Tuning a nanobody against a DUF5615 family PIN-like protein

The target is a DUF5615 family PIN-like protein from Hyphomicrobiales.

Target sequence: MRFLVDAQLPTAVARWISSRGHDAVHVSDLHLQDASDSVIWDLALRESAVIVSKDQDFADRRSRVKMGPQVVWIRIRNSRKAALLARLAEIFTEVEESLLAGETIITAR

Starting nanobody, numbered sequentially along the chain: QVQLVESGGGLVQAGGSLRLSCAASGSISSFDAMGWYRQAPGKQRELVAAILSSGITNYADSVKGRFTLSRDNAKNTVYLQMNSLKPEDTAVYYCNVGGRGSYWGQGTQVTVSS

Here is the predicted structure of the unmutated complex.
């Protein structure tokens, strides 16, 4: 699967997702760290990429439209980078299964 | 492995124009961005502009309306048209390919005299 990791998450999240055999990039890898949410949304659509973000705004936007990129909404709070990755490792198999089942918004806690 | 060849830098008077080019050789994925950073003496390197193969483009605020980035996908080449140049645009300009990997050119000097 292809993933686009938003600026609020560490670049290490994109590296970790790629280590699971996916095609994941962070928005800073594409020089889009200061880009608007609309730019990120349009990119995800054109590249058939899943948006990974801490920002509720992508999930809210997805819920209001029939067609759009799938959204993984990260709700893991107040974590150092290592603790965030450790939590993702515990839950990401379920995230992958939900994405493959066609769920449009996946909440990762 | 990706190799980048920059050209088009030089000395120009304020208000003038330059066109930079960067040709990439090697394998570039469709989920990569090509573009330009610049670094002036004593300053941090900053994004100037980046473009994806899809044509989606991002510009630094300081260059919007003056610089235009375009991409020739058949040649894996990007062009930065720099118009209305100012002395503060003086910097070394680095071509970059970002995405699954990160590759940098050696840099080309742009000097804008008043």
């Amino acid at each position: 699967m292809r993933f686009l990791v938003d600026a609020q998450l560490p670049t290490a999240v994109a590296r970790w997702i790629s280590s699971r055999g996916h095609d994941a990039v962070h928005v800073s890898d594409l020089h889009l760290q200061d880009a608007s949410d609309s730019v990120i949304w349009d990119l995800a659509l054109r590249e058939s990429a899943v948006i990974v973000s801490k920002d509720q705004d992508f999930a809210d936007r997805r819920s209001r439209v029939k067609m759009g990129p799938q959204v993984v909404w990260i709700r893991i709070r107040n974590s150092r980078k290592a603790a965030l990755l450790a939590r993702l490792a515990e839950i990401f198999t379920e995230v992958e299964e939900s994405l493959l089942a066609g769920e449009t918004i996946i909440t990762a806690r | 492995q990706v190799q980048l060849v920059e050209s088009g830098g030089g000395l120009v008077q304020a208000g003038g124009s330059l066109r930079l080019s960067c040709a990439a050789s090697g394998s570039i994925s469709s989920f990569d961005a090509m573009g330009w950073y610049r670094q002036a003496p004593g300053k941090q390197r900053e994004l100037v502009a980046a473009i994806l193969s899809s044509g989606i483009t991002n510009y630094a605020d300081s260059v919007k309306g003056r610089f235009t980035l375009s991409r020739d996908n058949a040649k894996n080449t990007v062009y930065l048209q720099m118009n209305s140049l100012k002395p503060e645009d003086t910097a070394v300009y680095y071509c970059n390919v970002g995405g699954r990997g990160s590759y940098w050119g050696q840099g080309t000097q742009v000097t804008v005299s008043s």

Every structure and every change in binding described here is a prediction, not a measurement.

The first mutant carries p.Ser54Trp in the binder's CDR2 loop, and is predicted to bind worse than the starting design. A small hydroxyl side chain gives way to a bulky indole, which may be hard to accommodate. Neither version docks in a reliable position, so contacts cannot settle the matter. The starting design remains the parent, the best design so far.

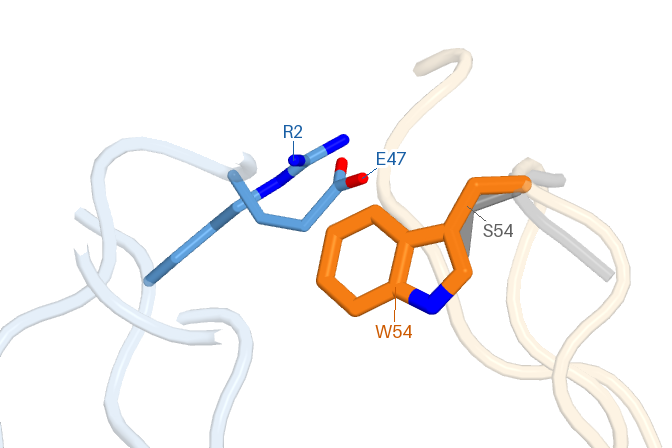
Binder p.Ser54Trp near target Arg2 and Glu47, with the old binder laid onto the new pose, the old side chain gray, the new one orange and target residues blue. In every panel, a dashed line is a polar contact in that particular model; only those that persist from model to model count as bonds in the text.

The substitution p.Asn96Tyr, at the base of CDR3, is likely a setback. It trades a compact amide for a large aromatic ring, but the binder's placement is too uncertain to say what either touches.

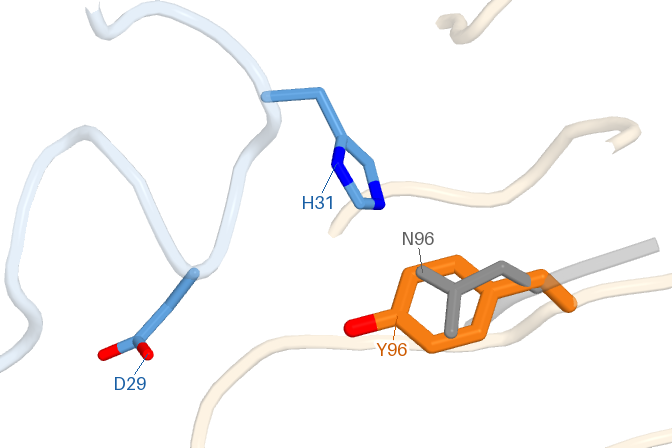
Binder p.Asn96Tyr with target Asp29 and His31.

With p.Ser30Gly in CDR1 and p.Asn58Ala in CDR2, the modelled interaction loses strength against the parent. Both remove side-chain groups that can form hydrogen bonds. There are no dependable contacts to inspect, and either substitution could be responsible.

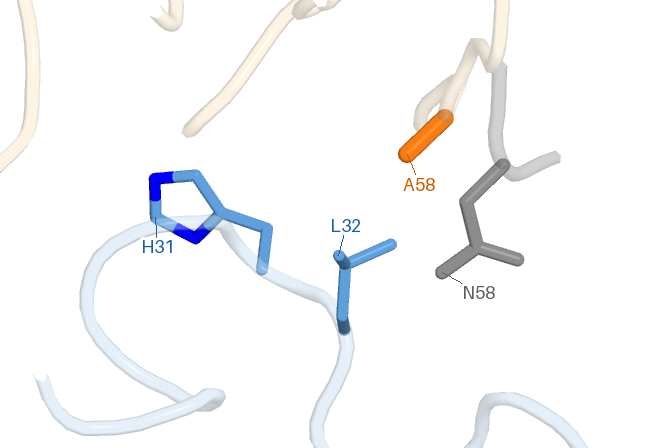
Binder p.Asn58Ala with target His31 and Leu32.

If p.Phe31Ile in CDR1 and p.Asn96Ala in CDR3 are made together, the binder is expected to bind worse. A flat ring becomes a branched aliphatic group, and an amide side chain shrinks to a methyl. The docking stays unresolved, and the two effects cannot be separated.

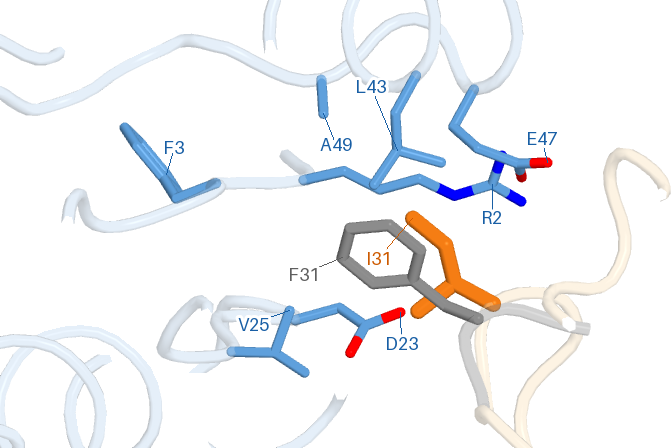
Binder p.Phe31Ile with target residues including Arg2, Val25 and Glu47.

In CDR3, p.Gly99Ser is likely a step backward. Glycine allows backbone shapes that other residues find costly, so the loop may need that freedom, though no trustworthy complex is available to show it.

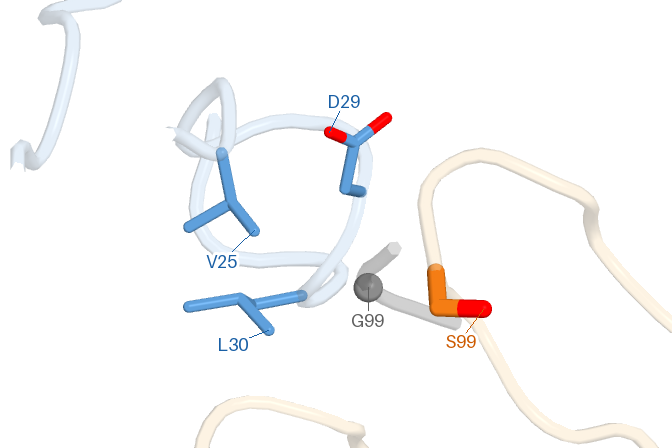
Binder p.Gly99Ser with target Val25, Asp29 and Leu30.

The interaction made by the p.Gly99Lys mutant is predicted to be weaker than the parent's. Contacts again offer no explanation. Since both a short neutral side chain and a long positive one fare poorly, this CDR3 position may prefer to have none.

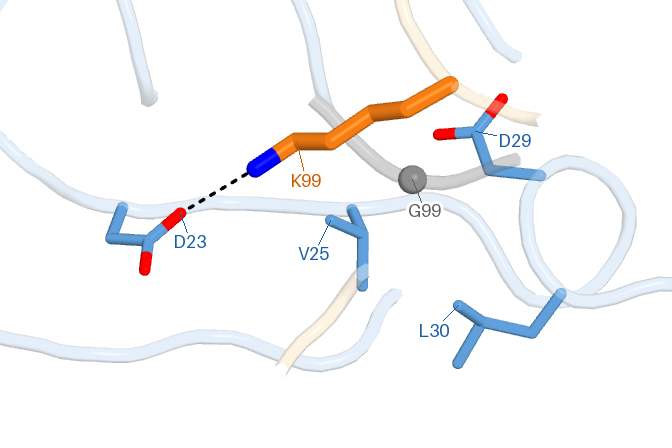
Binder p.Gly99Lys with target Asp23, Val25, Asp29 and Leu30.

If p.Phe31Trp is made in CDR1, the binder is expected to bind about equally well. Tryptophan keeps a broad aromatic face and may stand in for phenylalanine, although where either ring sits is unclear. With no gain, the parent keeps Phe31.

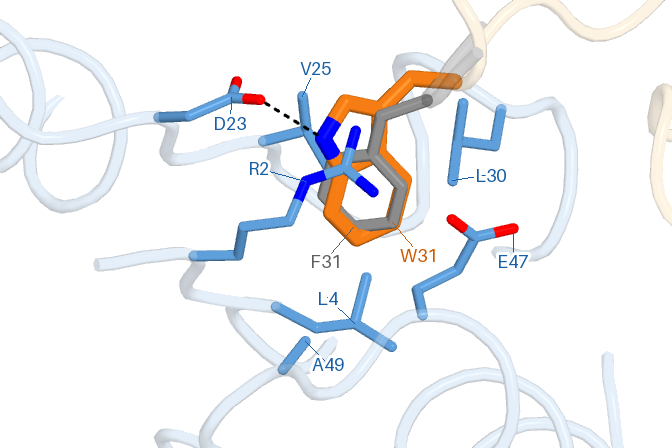
Binder p.Phe31Trp with target residues including Arg2, Leu4 and Val25.

At the same position, p.Phe31Gly is likely a setback. It removes the side chain and loosens the backbone. The complex is still ill defined, but the contrast with tryptophan suggests that a large ring is useful here.

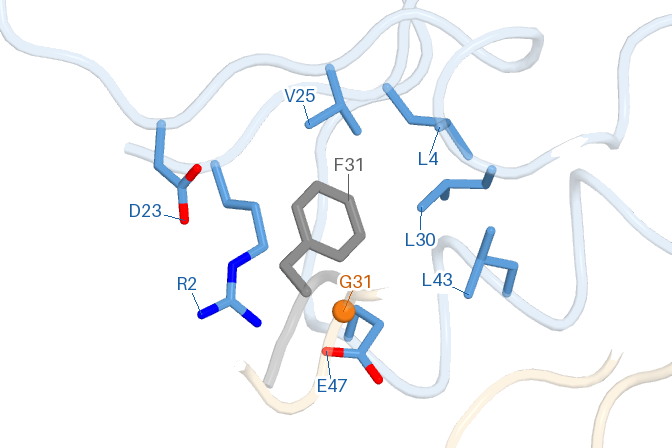
Binder p.Phe31Gly with target residues including Leu4, Val25 and Glu47.

With p.Ala33Gly in CDR1, the computed interaction loses strength against the parent. Losing the methyl group could cost some packing or make the loop floppier, and the uncertain docking cannot distinguish the two.

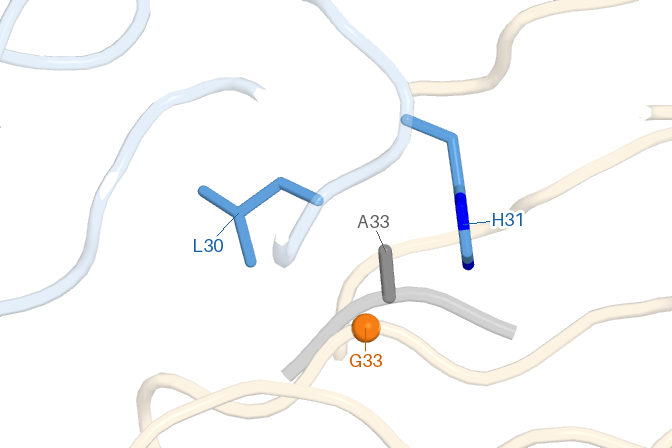
Binder p.Ala33Gly with target Leu30 and His31.

If p.Gly98Ser is made in CDR3, the binder is predicted to bind better. Where the parent has no reliable placement, this mutant settles onto the target, and its new Ser98 forms a hydrogen bond to the backbone of target Asp29. Serine adds a hydroxyl with little bulk, which plausibly anchors the loop at close range. This mutant becomes the parent.

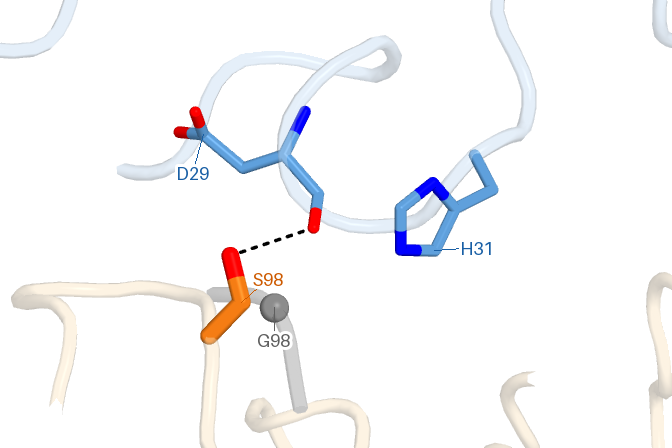
Binder p.Gly98Ser with target Asp29 and His31.

Combining p.Ser29Thr in CDR1 with p.Leu52Ser in CDR2 is likely a setback. In the parent, Ser29 hydrogen bonds to target Arg2, and Leu52 rests against target Leu30 and Leu43. Neither replacement keeps a stable contact. Serine is probably too short and polar to cover those leucines, while threonine's extra methyl may turn its hydroxyl away. Either loss could account for the result.

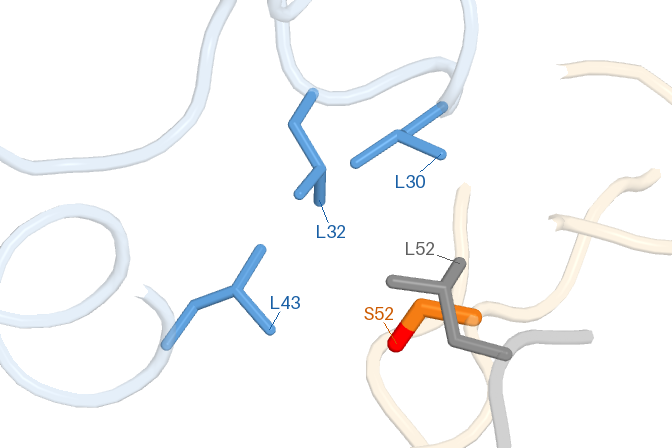
Binder p.Leu52Ser with target Leu30, Leu32 and Leu43.

With p.Ser98Tyr and p.Gly99Arg side by side in CDR3, the modelled interaction loses a great deal of strength. The parent's Ser98 bonds to the backbone of target Asp29, while its Gly99 only grazes target Val25 and Asp29. The mutant no longer docks reliably. Large side chains probably crowd a stretch that runs close to the target, though the share of each is unknown.

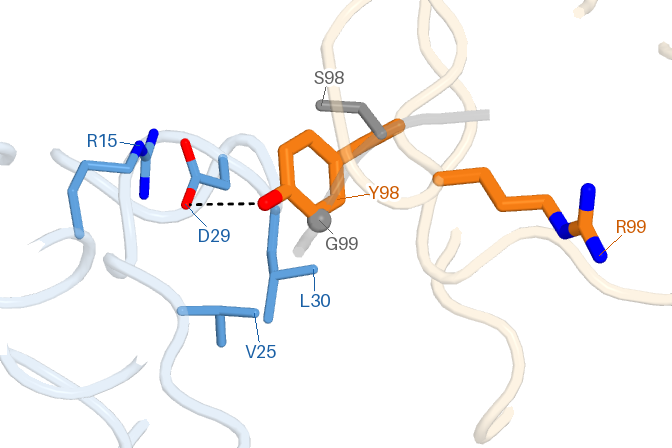
Binder p.Ser98Tyr and p.Gly99Arg with target Arg15, Val25, Asp29 and Leu30.

If p.Phe31Leu and p.Ala33Pro are both made in CDR1, the binder is expected to bind far worse. The parent's Phe31 nestles among target Arg2, Phe3, Leu4, Val25, Glu47 and Ala49, and its Ala33 touches target Leu30. The mutant has no well-defined position. Leucine may fill the ring's space poorly, proline may distort the backbone, or both.

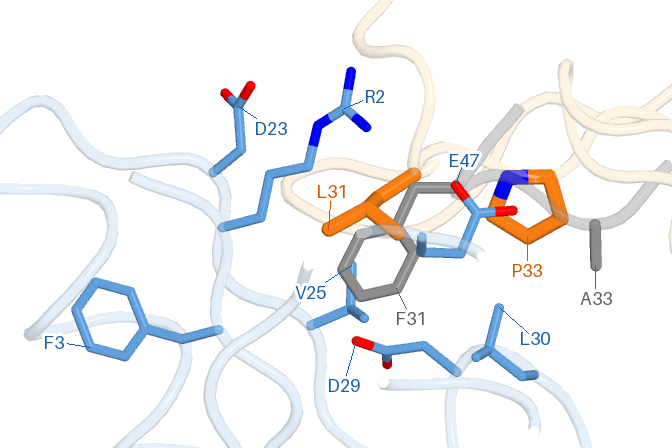
Binder p.Phe31Leu and p.Ala33Pro with target residues including Arg2, Phe3, Val25 and Leu30.

The single CDR1 substitution p.Ala33Val is likely an improvement. Alanine reaches only target Leu30, whereas valine also meets Val25 and Asp29, so its extra methyl groups appear to cover more of this largely nonpolar patch. The whole binder shifts too. Its Ser29 gains a hydrogen bond to target Asp23, and its Ser30 loses one to target Glu47. Binder Phe31 exchanges target Leu4 for Asp23, and binder Ala50 moves from target His31 to Leu30. The benefit may therefore extend beyond local packing. Val33 joins Ser98 in the parent.

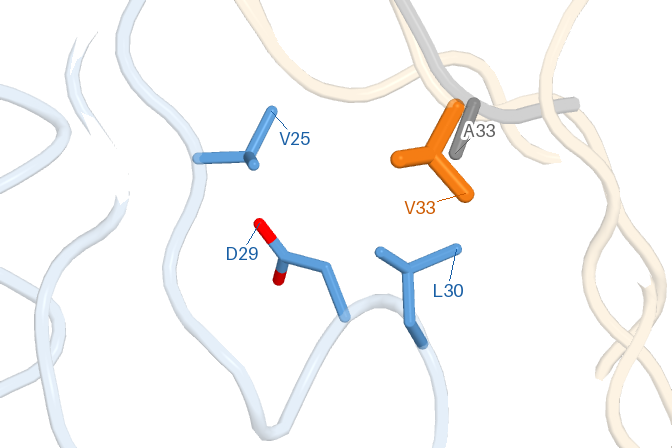
Binder p.Ala33Val with target Val25, Asp29 and Leu30, the old binder laid onto the new pose.

The interaction made by the CDR2 mutant p.Ser54Val is predicted to be far weaker than the parent's. Binder Ser54 hydrogen bonds to target Glu47, and with valine there the docking becomes uncertain. Valine's side chain cannot make that bond and would put a greasy group beside a carboxylate. Together with the earlier tryptophan, this suggests a position suited to something small and polar.

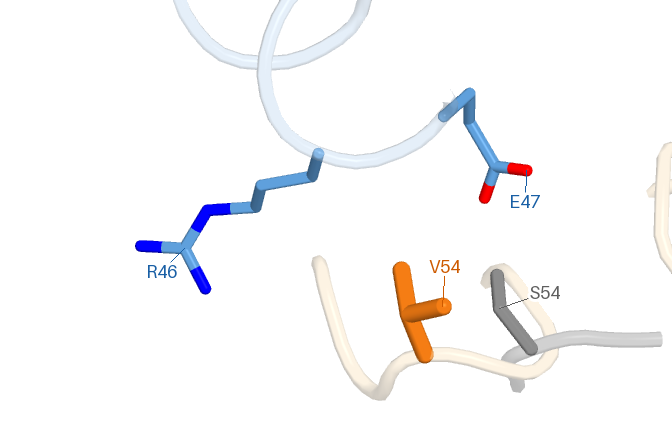
Binder p.Ser54Val with target Arg46 and Glu47.

If p.Leu52His is made in CDR2, the binder is expected to bind much worse. In the parent, Leu52 lies against target Leu30 and Glu47, while the mutant cannot be placed with any assurance. A flat, polar imidazole is probably a poor partner for target Leu30, a reading that also fits the contacts lost with serine here.

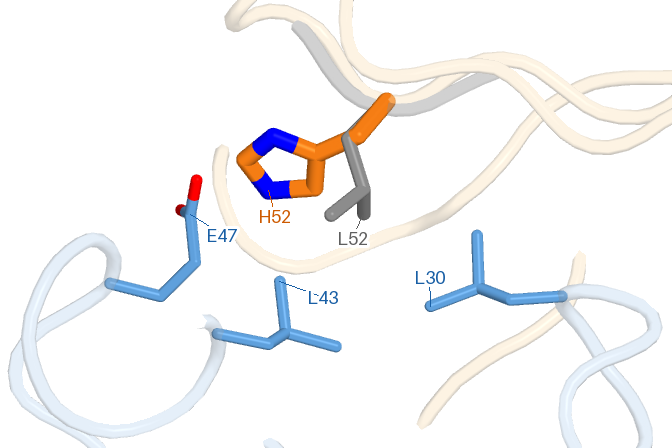
Binder p.Leu52His with target Leu30, Leu43 and Glu47, the mutant laid onto the parent's pose.

Back in CDR1, p.Phe31His is likely a major setback. The parent's Phe31 now sits against target Arg2, Asp23, Val25 and Glu47, and the histidine mutant finds no convincing fit. A ring alone seems insufficient. Histidine is smaller and more polar, and may pack less well against valine and the carbon stems of the charged residues.

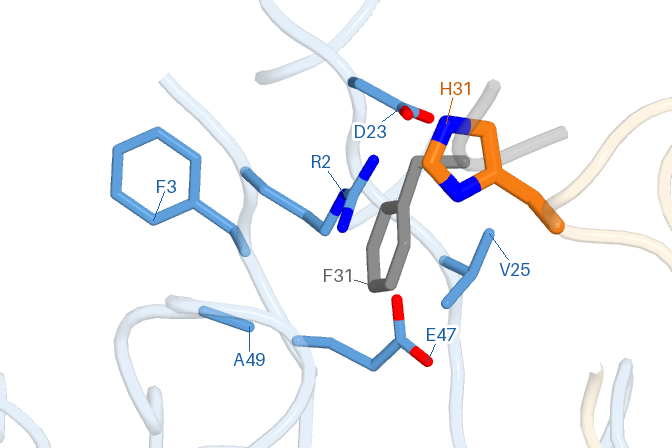
Binder p.Phe31His with target residues including Arg2, Asp23, Val25 and Glu47.

With p.Phe31Ile on its own, the computed interaction falls far below the parent's in strength. The same ring contacts give way to an unresolved complex. Isoleucine is hydrophobic but branches close to the backbone, so this site seems to need phenylalanine's reach and flat shape as well as its nonpolar character.

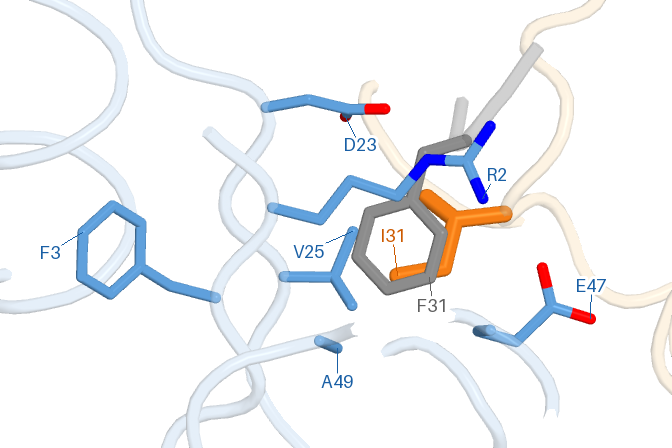
Binder p.Phe31Ile with target residues including Arg2, Asp23, Val25 and Glu47.

If p.Val33Ser in CDR1 and p.Arg100Val in CDR3 are made together, the binder is predicted to bind better. Ser33 keeps the contact with target Leu30 but lets go of Val25 and Asp29, and Val100 leans on target Asp23 where arginine formed a salt bridge. These local changes do not readily explain a gain, but the binder also shifts. Its Ser30 regains the hydrogen bond to target Glu47, and its Phe31 regains target Phe3 and Leu4. Meanwhile binder Ser29 and Phe31 part from target Asp23, and binder Ala50 leaves target Leu30. A better seated ring may outweigh the salt bridge, since pairing charges carries a cost in shedding water. Neither substitution can take the credit alone, and both are kept.

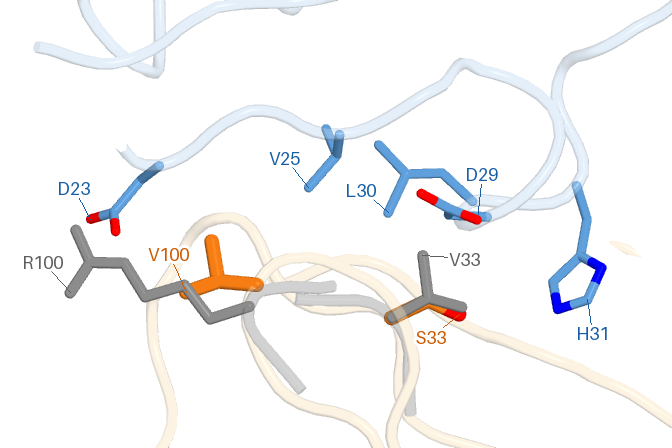
Binder p.Val33Ser and p.Arg100Val with target Asp23, Val25, Asp29, Leu30 and His31, the old binder laid onto the new pose.

That mutant is the best design overall, differing from the start by p.Ala33Ser, p.Gly98Ser and p.Arg100Val. It is predicted to bind far better than the starting nanobody, with moderate confidence in the modelled interface.

Final sequence: QVQLVESGGGLVQAGGSLRLSCAASGSISSFDSMGWYRQAPGKQRELVAAILSSGITNYADSVKGRFTLSRDNAKNTVYLQMNSLKPEDTAVYYCNVSGVGSYWGQGTQVTVSS

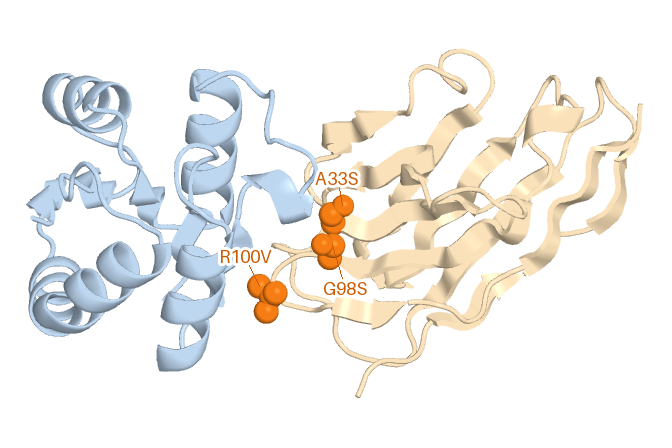
The whole final complex, with the target pale blue, the binder pale orange and the side chains that differ from the start as orange spheres.

Against this target, the predictions favor nonpolar packing bordered by small hydrogen-bonding residues. Binder position 31 calls for a large aromatic side chain to lie among target Arg2, Phe3, Leu4, Val25, Glu47 and Ala49. Phenylalanine serves, and tryptophan looks comparable in the starting design, while glycine, histidine and isoleucine do poorly. Position 52 favors leucine over polar replacements, facing target Leu30 and Leu43. Position 33 suits a compact side chain on target Leu30: valine, or serine when paired with Val100, but not glycine.

In CDR3, the predictions favor Ser98 for its bond to the backbone of target Asp29, with glycine left at 99 and no bulky pair across the two. Position 100 need not be charged to sit beside target Asp23. Elsewhere, binder Ser30 bonds to target Arg2 and Glu47, binder Ser53 also bonds to Glu47, and binder Ser54 rests on target Arg46, at a position where larger nonpolar residues are best avoided. Target His31 is cradled by binder Ala50, Asn58 and the framework residues Tyr37 and Leu47, with Asn58 also bonding to its backbone, though no mutant tests these individually. Above all, the predictions favor keeping the ring at 31, the leucine at 52 and the small polar side chains at 54 and 98.